# A nanobody against an acidic face of a HEAT repeat protein

A tryptophan on one of the target's helices was the landmark of this site. It sat beside a hydrophobic patch, with glutamates and aspartates scattered around it. The target was a HEAT repeat domain-containing protein, and the binder was a 113-residue nanobody (VHH).

Target sequence: MNTDKRDELFDRLQHWFGDSEAANWNEYTTEQVAKGVLGAFTPTQWQRLGETLLSRPEYWQQRCAVSLGELRTPPAIALLKRLLADSPYLDVRIMAIYELDWAEAAIEQRYAPCIQEVMDNLCAEDIEPELHSLLNKAESARL

Starting nanobody: DVQLQASGGGSVQAGGSLRLSCVASQNIFSFILLGWYRQVPGSQRERVALIFGGRIKLAGSVEGRFTISRDNAKNSIYLQMNNLKPEDSAVYYCRAYDGQTYWGQGTQVTVSS

Backbone model:
């Protein structure tokens, strides 16, 4: 097995997400990454993403979160749940809730406390229907 | 500290078009949520369109007729409103969120039959 072999697709993901929050990010770039990069990931590439995602800068996690939500496959949903539970950035955790709700993802009851924690850190006027919807779904879940 | 200046409202006949603009006092790529909301007197403010980390979401009632976009170089977001209907009449507000919410002052849109 060649230890020098590049993971070209993973390198392409990193190129899209960039190295600066200043770069433009929009609906086109989200769709390109979701469909053209993440949609082609192997299990090994998904594992590599999962192992490094939480240590990435906030802008990187944000771009990843919206791309995962656009893709909506089981591994994408699983990583959104990881971001919801474990991201060090409140804004990323909020984004994960929106993306999970918009994806109509099933969500386990064990996530209810972390959704509630996110909502507890927001002013009432900042709590949009998606946050209530996902919380209610988690609280009603049998698992 | 963040100021949002909304403009572009006016009166049009049904079927007409308007373009709303909202200029921020700082760069807008730092906001995770940018959007347009509208309110008629006596009703709650309703969400019309969002830009959320590069994802766009439109209210079902305006899908296919309205487009939201942004220009980071001009610190601006836009709402292009086509095929306007009387029920689109409202005060339109832009919103930005970065951990705190900031609202523009609103711009009136009036659509006559």
């Amino acid at each position: 097995m060649n230890t020098d072999k590049r993971d070209e697709l993973f390198d392409r993901l990193q190129h899209w997400f960039g190295d600066s929050e200043a770069a433009n990010w929009n609906e086109y770039t989200t769709e390109q990454v979701a469909k053209g990069v993440l949609g082609a990931f192997t299990p090994t590439q998904w594992q590599r993403l999962g192992e490094t995602l939480l240590s990435r800068p906030e802008y990187w996690q944000q771009r990843c979160a919206v791309s995962l939500g656009e893709l909506r496959t089981p591994p994408a949903i699983a990583l959104l749940k990881r971001l919801l539970a474990d991201s060090p950035y409140l804004d990323v955790r909020i984004m994960a809730i929106y993306e999970l709700d918009w994806a109509e993802a099933a969500i386990e009851q064990r996530y209810a406390p972390c959704i509630q924690e996110v909502m507890d850190n927001l002013c009432a006027e900042d709590i949009e229907p998606e946050l209530h919807s996902l919380l209610n779904k988690a609280e009603s879940a049998r698992l | 500290d963040v100021q949002l200046q909304a403009s572009g409202g006016g009166s049009v006949q049904a079927g007409g078009s308007l373009r709303l603009s909202c200029v921020a006092s700082q760069n807008i790529f730092s906001f995770i949520l940018l959007g347009w909301y509208r309110q008629v007197p006596g009703s709650q403010r309703e969400r019309v369109a969002l830009i959320f980390g590069g994802r766009i979401k439109l209210a079902g009632s305006v899908e296919g007729r309205f487009t939201i976009s942004r220009d980071n170089a001009k610190n601006s977001i836009y709402l292009q409103m086509n095929n306007l209907k009387p029920e689109d009449s409202a005060v339109y507000y832009c919103r930005a969120y970065d951990g705190q919410t900031y609202w523009g002052q609103g711009t009136q849109v009036t659509v006559s039959s």

All structures and outcomes described here came from computational prediction of the interface, and none was measured. Numbering runs sequentially along each chain, without an antibody scheme. Each design added one mutation to the working design, the best so far, and was compared with it.

At the start, the nanobody's CDR2 lay against the target's Trp102 and neighboring helical residues. CDR1 reached the target's Glu21, Ala22, Asp91, Met95 and Tyr98, while CDR3 and the framework met its Asp126, Glu128 and Glu130.

## 1. D98K in CDR3

The D98K variant showed improved predicted binding to the target. The binder's Asp98 had only grazed the target's Asp91, whereas lysine formed a salt bridge with the target's Glu21. The binder's Gly99 also gained a backbone hydrogen bond to Asp91, and its Tyr37 and Phe52 came against the target's Glu128 and Glu99, respectively. Trading a negative charge for a positive one probably suited these acidic surroundings. This became the working design.

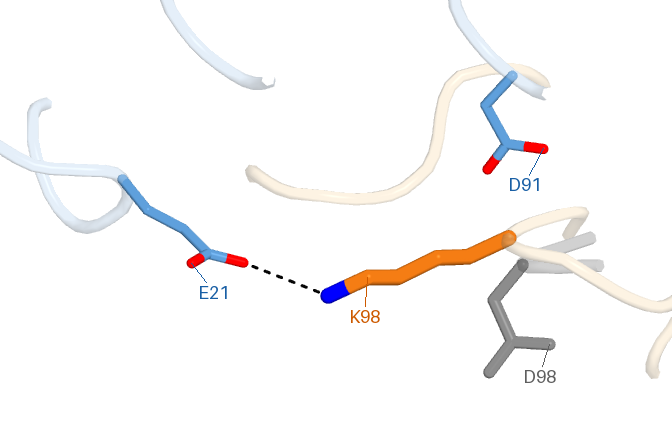
D98K near the target's Glu21 and Asp91, with the old side chain in gray, the new one in orange and target residues in blue. Only one of the repeated predictions is pictured each time, with dashes for its possible hydrogen bonds; a bond that most other predictions lack is treated as absent in the text.

## 2. R55M in CDR2

The R55M mutation severely compromised predicted affinity. The binder's Arg55 had formed salt bridges with the target's Glu70 and Glu99 while resting against Trp102. Methionine kept the tryptophan contact but could not pair with the glutamates. That pairing apparently far outweighed any repulsion from the target's nearby Arg72, and Arg55 stayed.

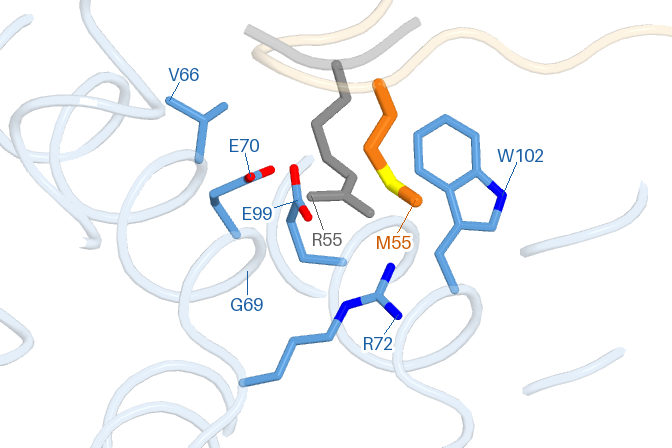
R55M among the target's Glu70, Arg72, Glu99 and Trp102.

## 3. T101K in CDR3

For T101K, predicted binding was lower. The binder's Thr101 had hydrogen-bonded to the target's Asp126. Lysine merely lay against that residue and formed a salt bridge with the target's Glu125, while the binder's Tyr97 traded contact with Asp126 for the target's Leu122. An added charge pair was not enough to help here, and the mutation was dropped.

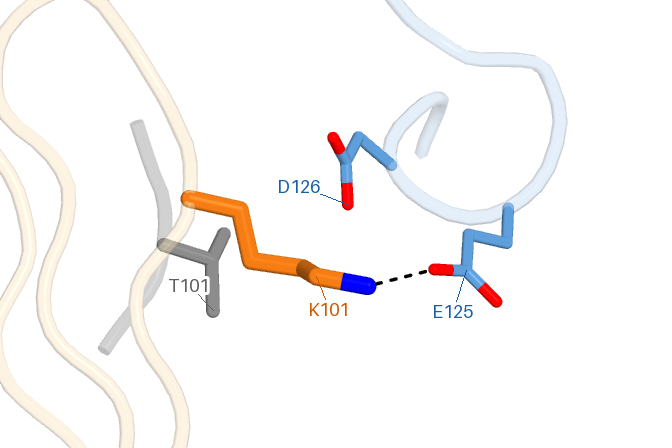
T101K beside the target's Glu125 and Asp126.

## 4. G53N in CDR2

With G53N, the binder was predicted to engage the target about as before. Gly53 had made only glancing contact with the target's Val66. Asparagine touched the target's Met95, and a backbone hydrogen bond to its Trp25 appeared. There seemed to be room for a side chain, but the added contacts brought no clear benefit, so glycine remained.

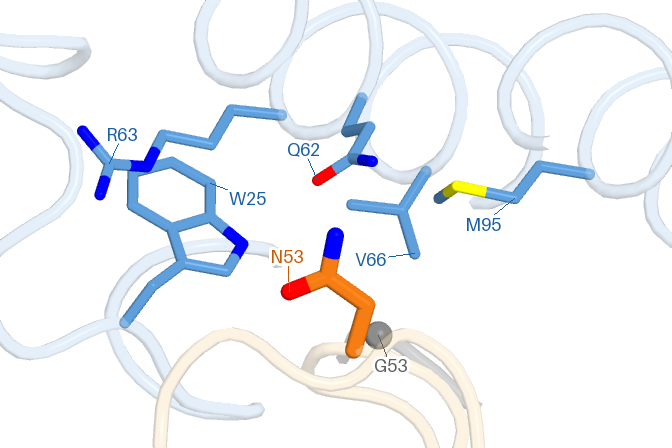
G53N near the target's Trp25, Val66 and Met95.

## 5. K98R in CDR3

For the K98R variant, predicted binding persisted essentially unchanged. Arginine lost the lysine's salt bridge to the target's Glu21 and only brushed Asp91. This suggested that the earlier gain owed less to that particular bridge than to removing the aspartate or placing a positive charge in an acidic area. The working design kept Lys98.

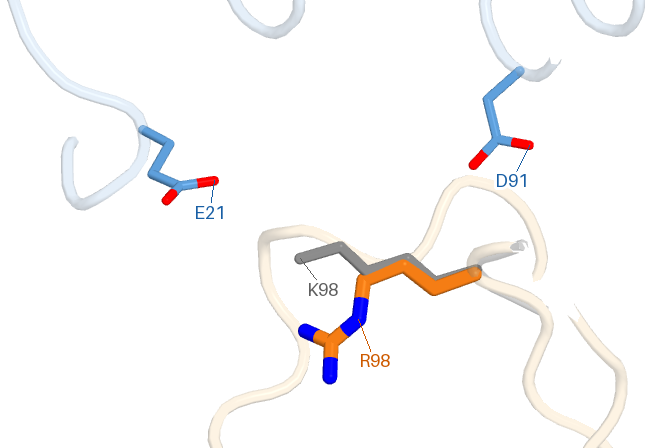
K98R with the target's Glu21 and Asp91.

## 6. G54A in CDR2

For the G54A variant, computed affinity held about steady. In the working design, the binder's Gly54 had skimmed the target's Asn26, Glu27, Thr30 and Val66. Alanine settled against Glu27 and Thr30. A methyl group appeared to fit without adding much, and it was not carried forward.

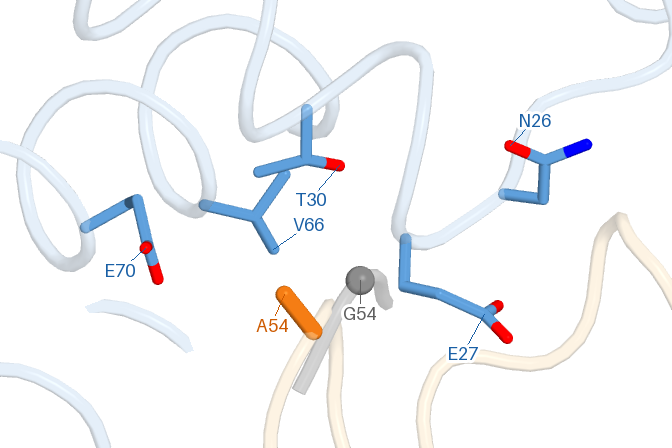
G54A near the target's Asn26, Glu27, Thr30 and Val66.

## 7. S30L in CDR1

The S30L variant showed little change in predicted binding. The binder's Ser30 had been marginally in contact with the target's Glu21 and Gln62. Leucine leaned on Glu21, and the binder's Tyr97 picked up the target's Leu122. A charged loop residue probably offered leucine little hydrophobic surface to bury. Serine was retained.

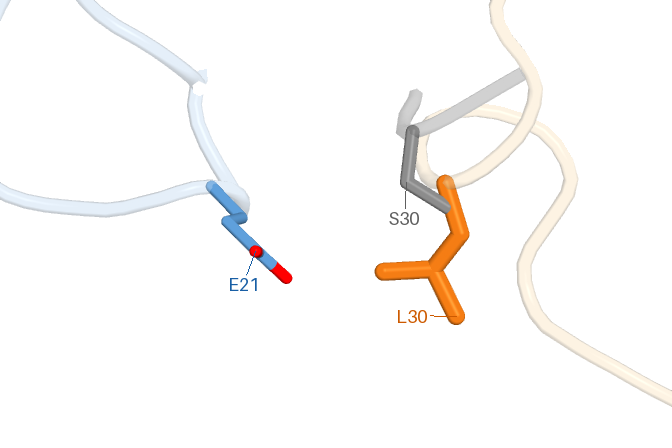
S30L next to the target's Glu21.

## 8. F29Y in CDR1

The F29Y mutation left predicted affinity about where it was. The binder's Phe29 had rested on the target's Ala22, and tyrosine covered both Ala22 and Glu21. The added hydroxyl found no hydrogen-bond partner on the target, which may explain why the two rings served equally well. Phe29 stayed.

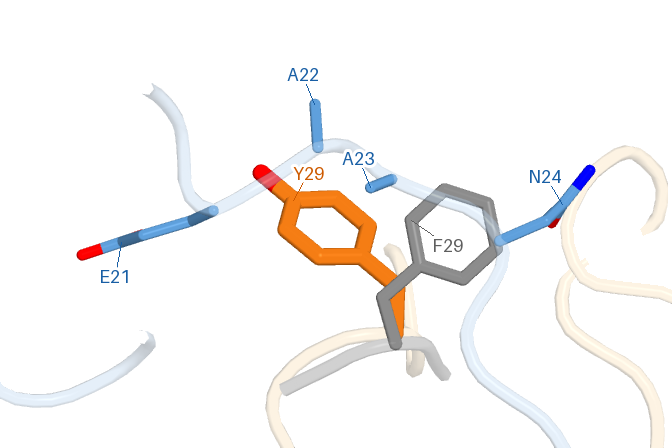
F29Y along the target's Glu21, Ala22, Ala23 and Asn24.

## 9. K57R in CDR2

For K57R, predicted binding was higher. Lysine and arginine both lay against the target's Trp102 and near its like-charged Arg72, so the direct contacts did not explain the gain. Arginine's flat guanidinium group may have suited the indole ring better.

Elsewhere, the binder's Arg55 exchanged contact with Trp102 for the target's Thr30. Its Phe52 gained the target's Val66, and its framework Arg47 fitted against Glu128. The working design now carried D98K and K57R.

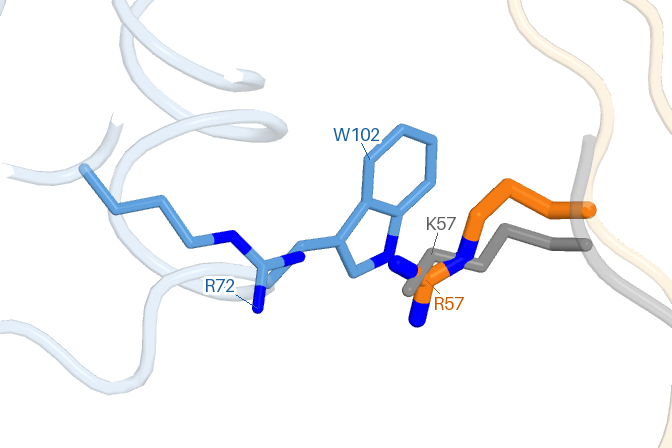
K57R beside the target's Arg72 and Trp102.

## 10. G54T in CDR2

With G54T, the binder was predicted to bind less readily. In the updated working design, Gly54 had made a backbone-to-backbone hydrogen bond with the target's Glu27. Threonine pressed against Asn26 and Glu27 without that bond. The binder's Arg55 returned from Thr30 to Trp102, and the Phe52 and Arg47 contacts gained with K57R disappeared. Since alanine had been tolerated earlier, the larger, branched threonine probably crowded the loop. It was rejected.

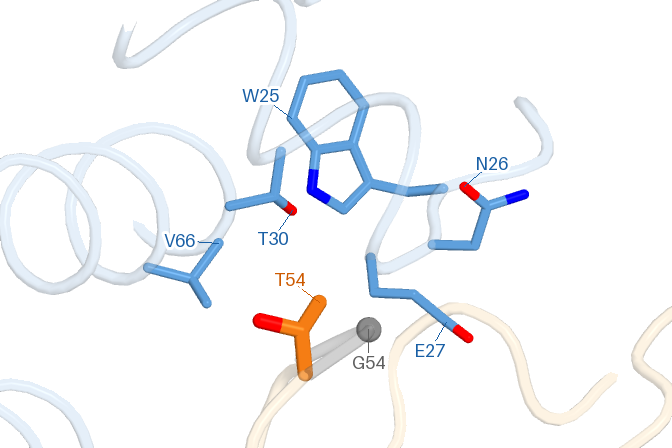
G54T against the target's Trp25, Asn26, Glu27 and Thr30.

## 11. I32D in CDR1

For the I32D variant, predicted binding deteriorated sharply. The binder's Ile32 had nestled against the target's Asp91 and Met95. Aspartate gave up that packing and, although it hydrogen-bonded to the target's Gln62, placed a negative charge near Asp91. The binder's Arg47, Phe52 and Arg55 also lost contacts. Lost hydrophobic contact and charge repulsion probably both contributed, and Ile32 was kept.

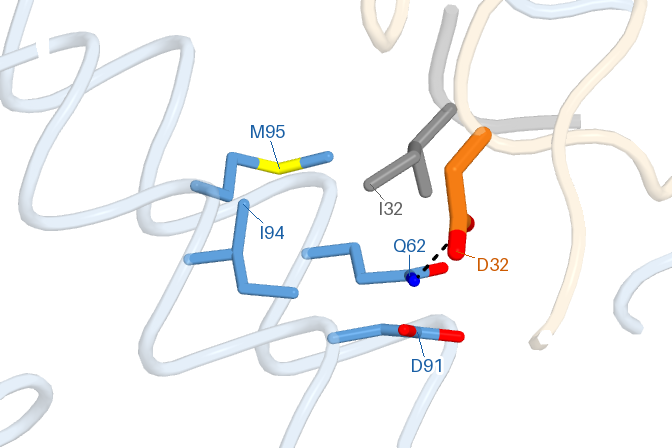
I32D among the target's Gln62, Asp91, Ile94 and Met95.

## 12. T101I in CDR3

For the T101I variant, computed affinity declined. Isoleucine touched the target's Asp126 but had no hydroxyl to maintain the threonine's hydrogen bond. The binder's Arg95 traded its salt bridge with Asp126 for a hydrogen bond to that residue's backbone, and its Gly99 lost the bond to Asp91. New contacts from the binder's Arg55 to Val66 and Glu99 apparently did not offset this disturbance of CDR3. Threonine stayed.

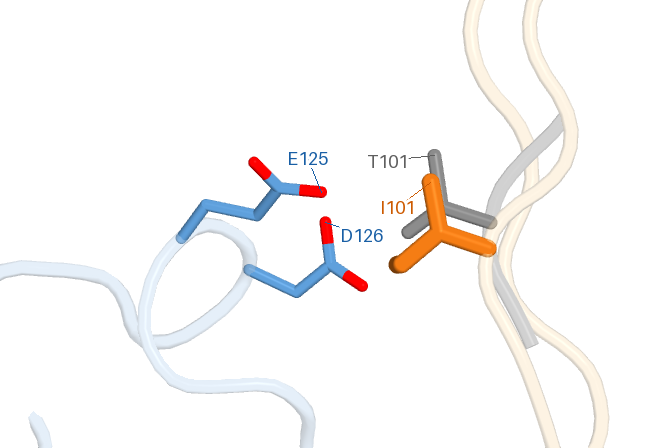
T101I by the target's Glu125 and Asp126.

## 13. R57N in CDR2

The R57N variant showed reduced predicted binding. Asparagine still touched the target's Trp102 and removed the like-charge pairing with Arg72, but the binder's Arg47 and Arg55 lost their packing against Glu128 and Thr30, respectively. A short, neutral amide was probably a poorer partner for the tryptophan than arginine, which remained in place.

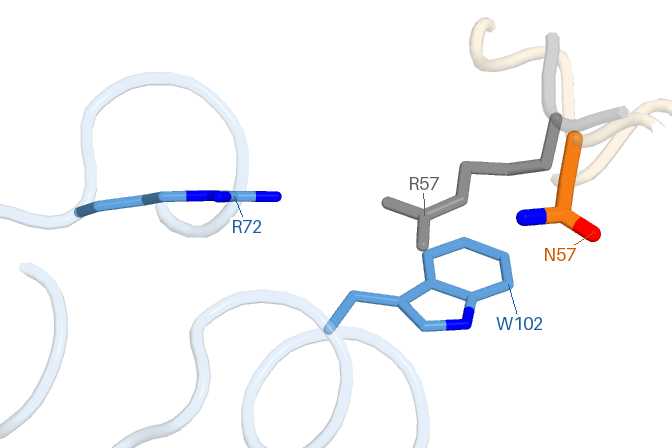
R57N near the target's Arg72 and Trp102.

## 14. F52L in CDR2

The F52L mutation boosted predicted affinity. Leucine touched the same target residues as phenylalanine had: Val66, Met95, Tyr98, Glu99 and Trp102. Around it, the binder's Leu33 and Leu50 came against Tyr98, and its Gly54 gained a backbone hydrogen bond to Thr30. The binder's Tyr37 lost packing with Glu128, and its Gly99 lost the bond to Asp91.

The smaller side chain may have let its neighbors settle closer to the target's helices. F52L joined D98K and K57R in the working design.

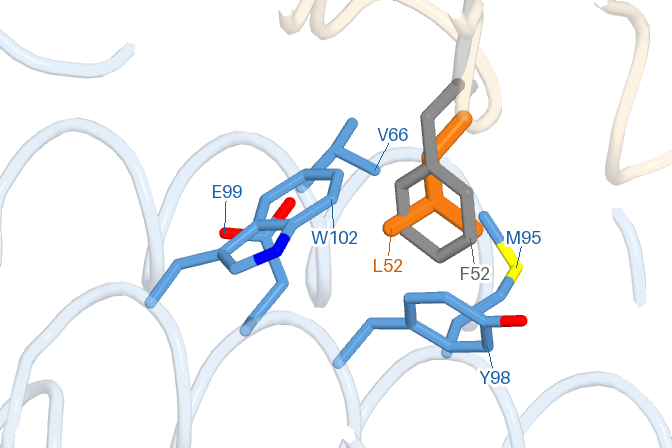
F52L amid the target's Val66, Met95, Tyr98, Glu99 and Trp102.

## 15. T101Y in CDR3

For T101Y, predicted binding was roughly steady. Tyrosine lay against the target's Asp126 in place of the threonine's hydrogen bond, and the binder's Tyr97 lost contact with that aspartate. The hydrogen bond was therefore dispensable in this design, and its loss alone could not account for the lysine and isoleucine results. The broad ring may have compensated, though the contacts left this unresolved. Thr101 was retained.

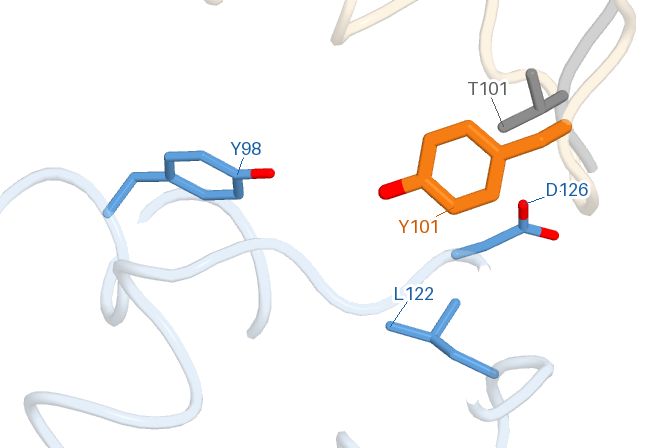
T101Y near the target's Tyr98, Leu122 and Asp126.

## 16. R55Y in CDR2

With R55Y, the binder was predicted to bind far less readily. Arg55 had stretched along the target's Thr30 and Val66 and formed salt bridges with Glu70 and Glu99. Tyrosine scarcely reached Val66 and had no charge to offer. The binder's Phe29 also lost the target's Glu21 and Ala22, and its Arg47 lost packing with Glu128, suggesting a wider shift in pose. As with methionine, losing the charge pairing was the likely cause, and Arg55 stayed.

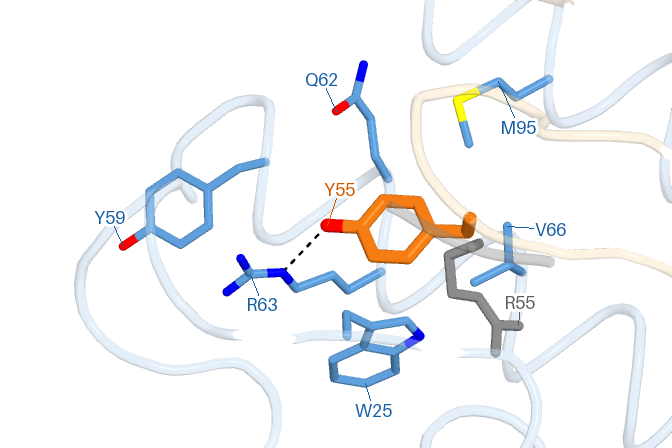
R55Y with the target's Trp25, Gln62, Val66 and Met95, the old binder superimposed on the new pose.

## 17. I32R in CDR1

For the I32R variant, predicted binding deteriorated. Like isoleucine, arginine contacted the target's Asp91, Ile94 and Met95, and it added a salt bridge to Asp91. However, the binder's Leu52 lost Val66, its Gly54 lost the hydrogen bond to Thr30, and its Tyr97 lost Ile94. The penalty was milder than for aspartate, but both results suggested that this spot preferred a compact, uncharged side chain. The mutation was dropped.

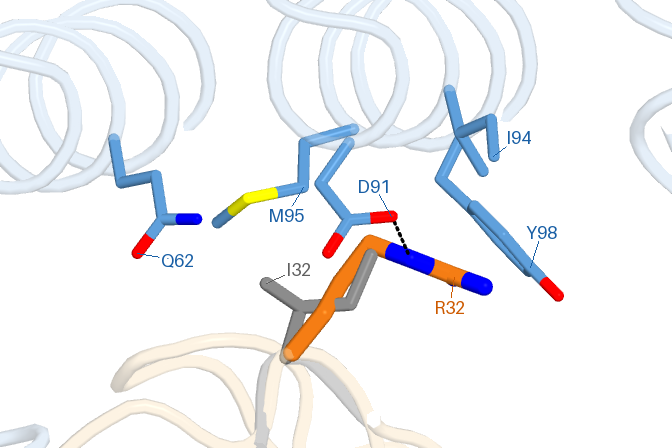
I32R among the target's Asp91, Ile94, Met95 and Tyr98.

## The final design

The best design was number 14, carrying F52L, K57R and D98K. Its predicted binding was far better than that of the starting nanobody, and its interface was modelled with confidence.

Final nanobody: DVQLQASGGGSVQAGGSLRLSCVASQNIFSFILLGWYRQVPGSQRERVALILGGRIRLAGSVEGRFTISRDNAKNSIYLQMNNLKPEDSAVYYCRAYKGQTYWGQGTQVTVSS

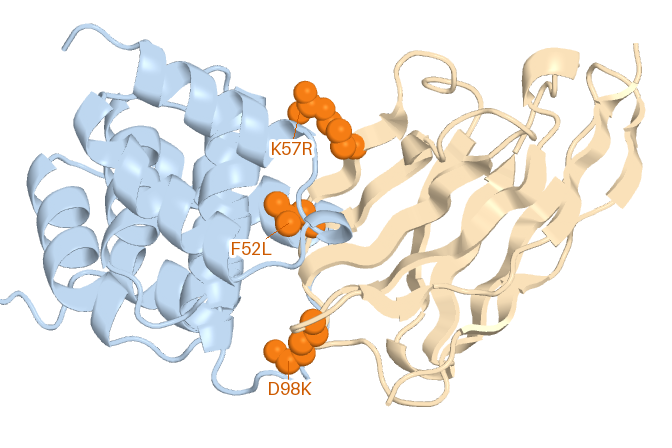
The whole final complex, with the target in pale blue, the binder in pale orange and side chains that differ from the start as orange spheres.

## What this target wants from a binder

The predictions favored a compact hydrophobic center. Binder Leu52 did better than phenylalanine against the target's Val66, Met95, Tyr98 and Trp102, and binder Ile32 did better than either charged replacement beside Ile94 and Met95. The binder's Leu33, Leu50 and Tyr97 completed this surface but were never varied.

Around that center, the predictions favored positive charge in particular places. Binder Arg55, paired with the target's Glu70 and Glu99, suffered heavily from both neutral replacements. Position 57 preferred arginine to lysine or asparagine against Trp102, despite the nearby Arg72. Position 98 preferred lysine to aspartate, and arginine served about as well. The binder's Arg47 and Arg95 formed salt bridges with the target's Glu128, though their importance was untested.

The predictions favored keeping binder position 54 as small as glycine or alanine, and position 101 as threonine or tyrosine rather than lysine or isoleucine. Positions 29, 30 and 53 each accepted the one substitution tried, without gain. They argued against aspartate at 32 or 98, and against adding a salt bridge at the expense of existing contacts: new charge pairs at 32 and 101 both came with weaker predicted binding.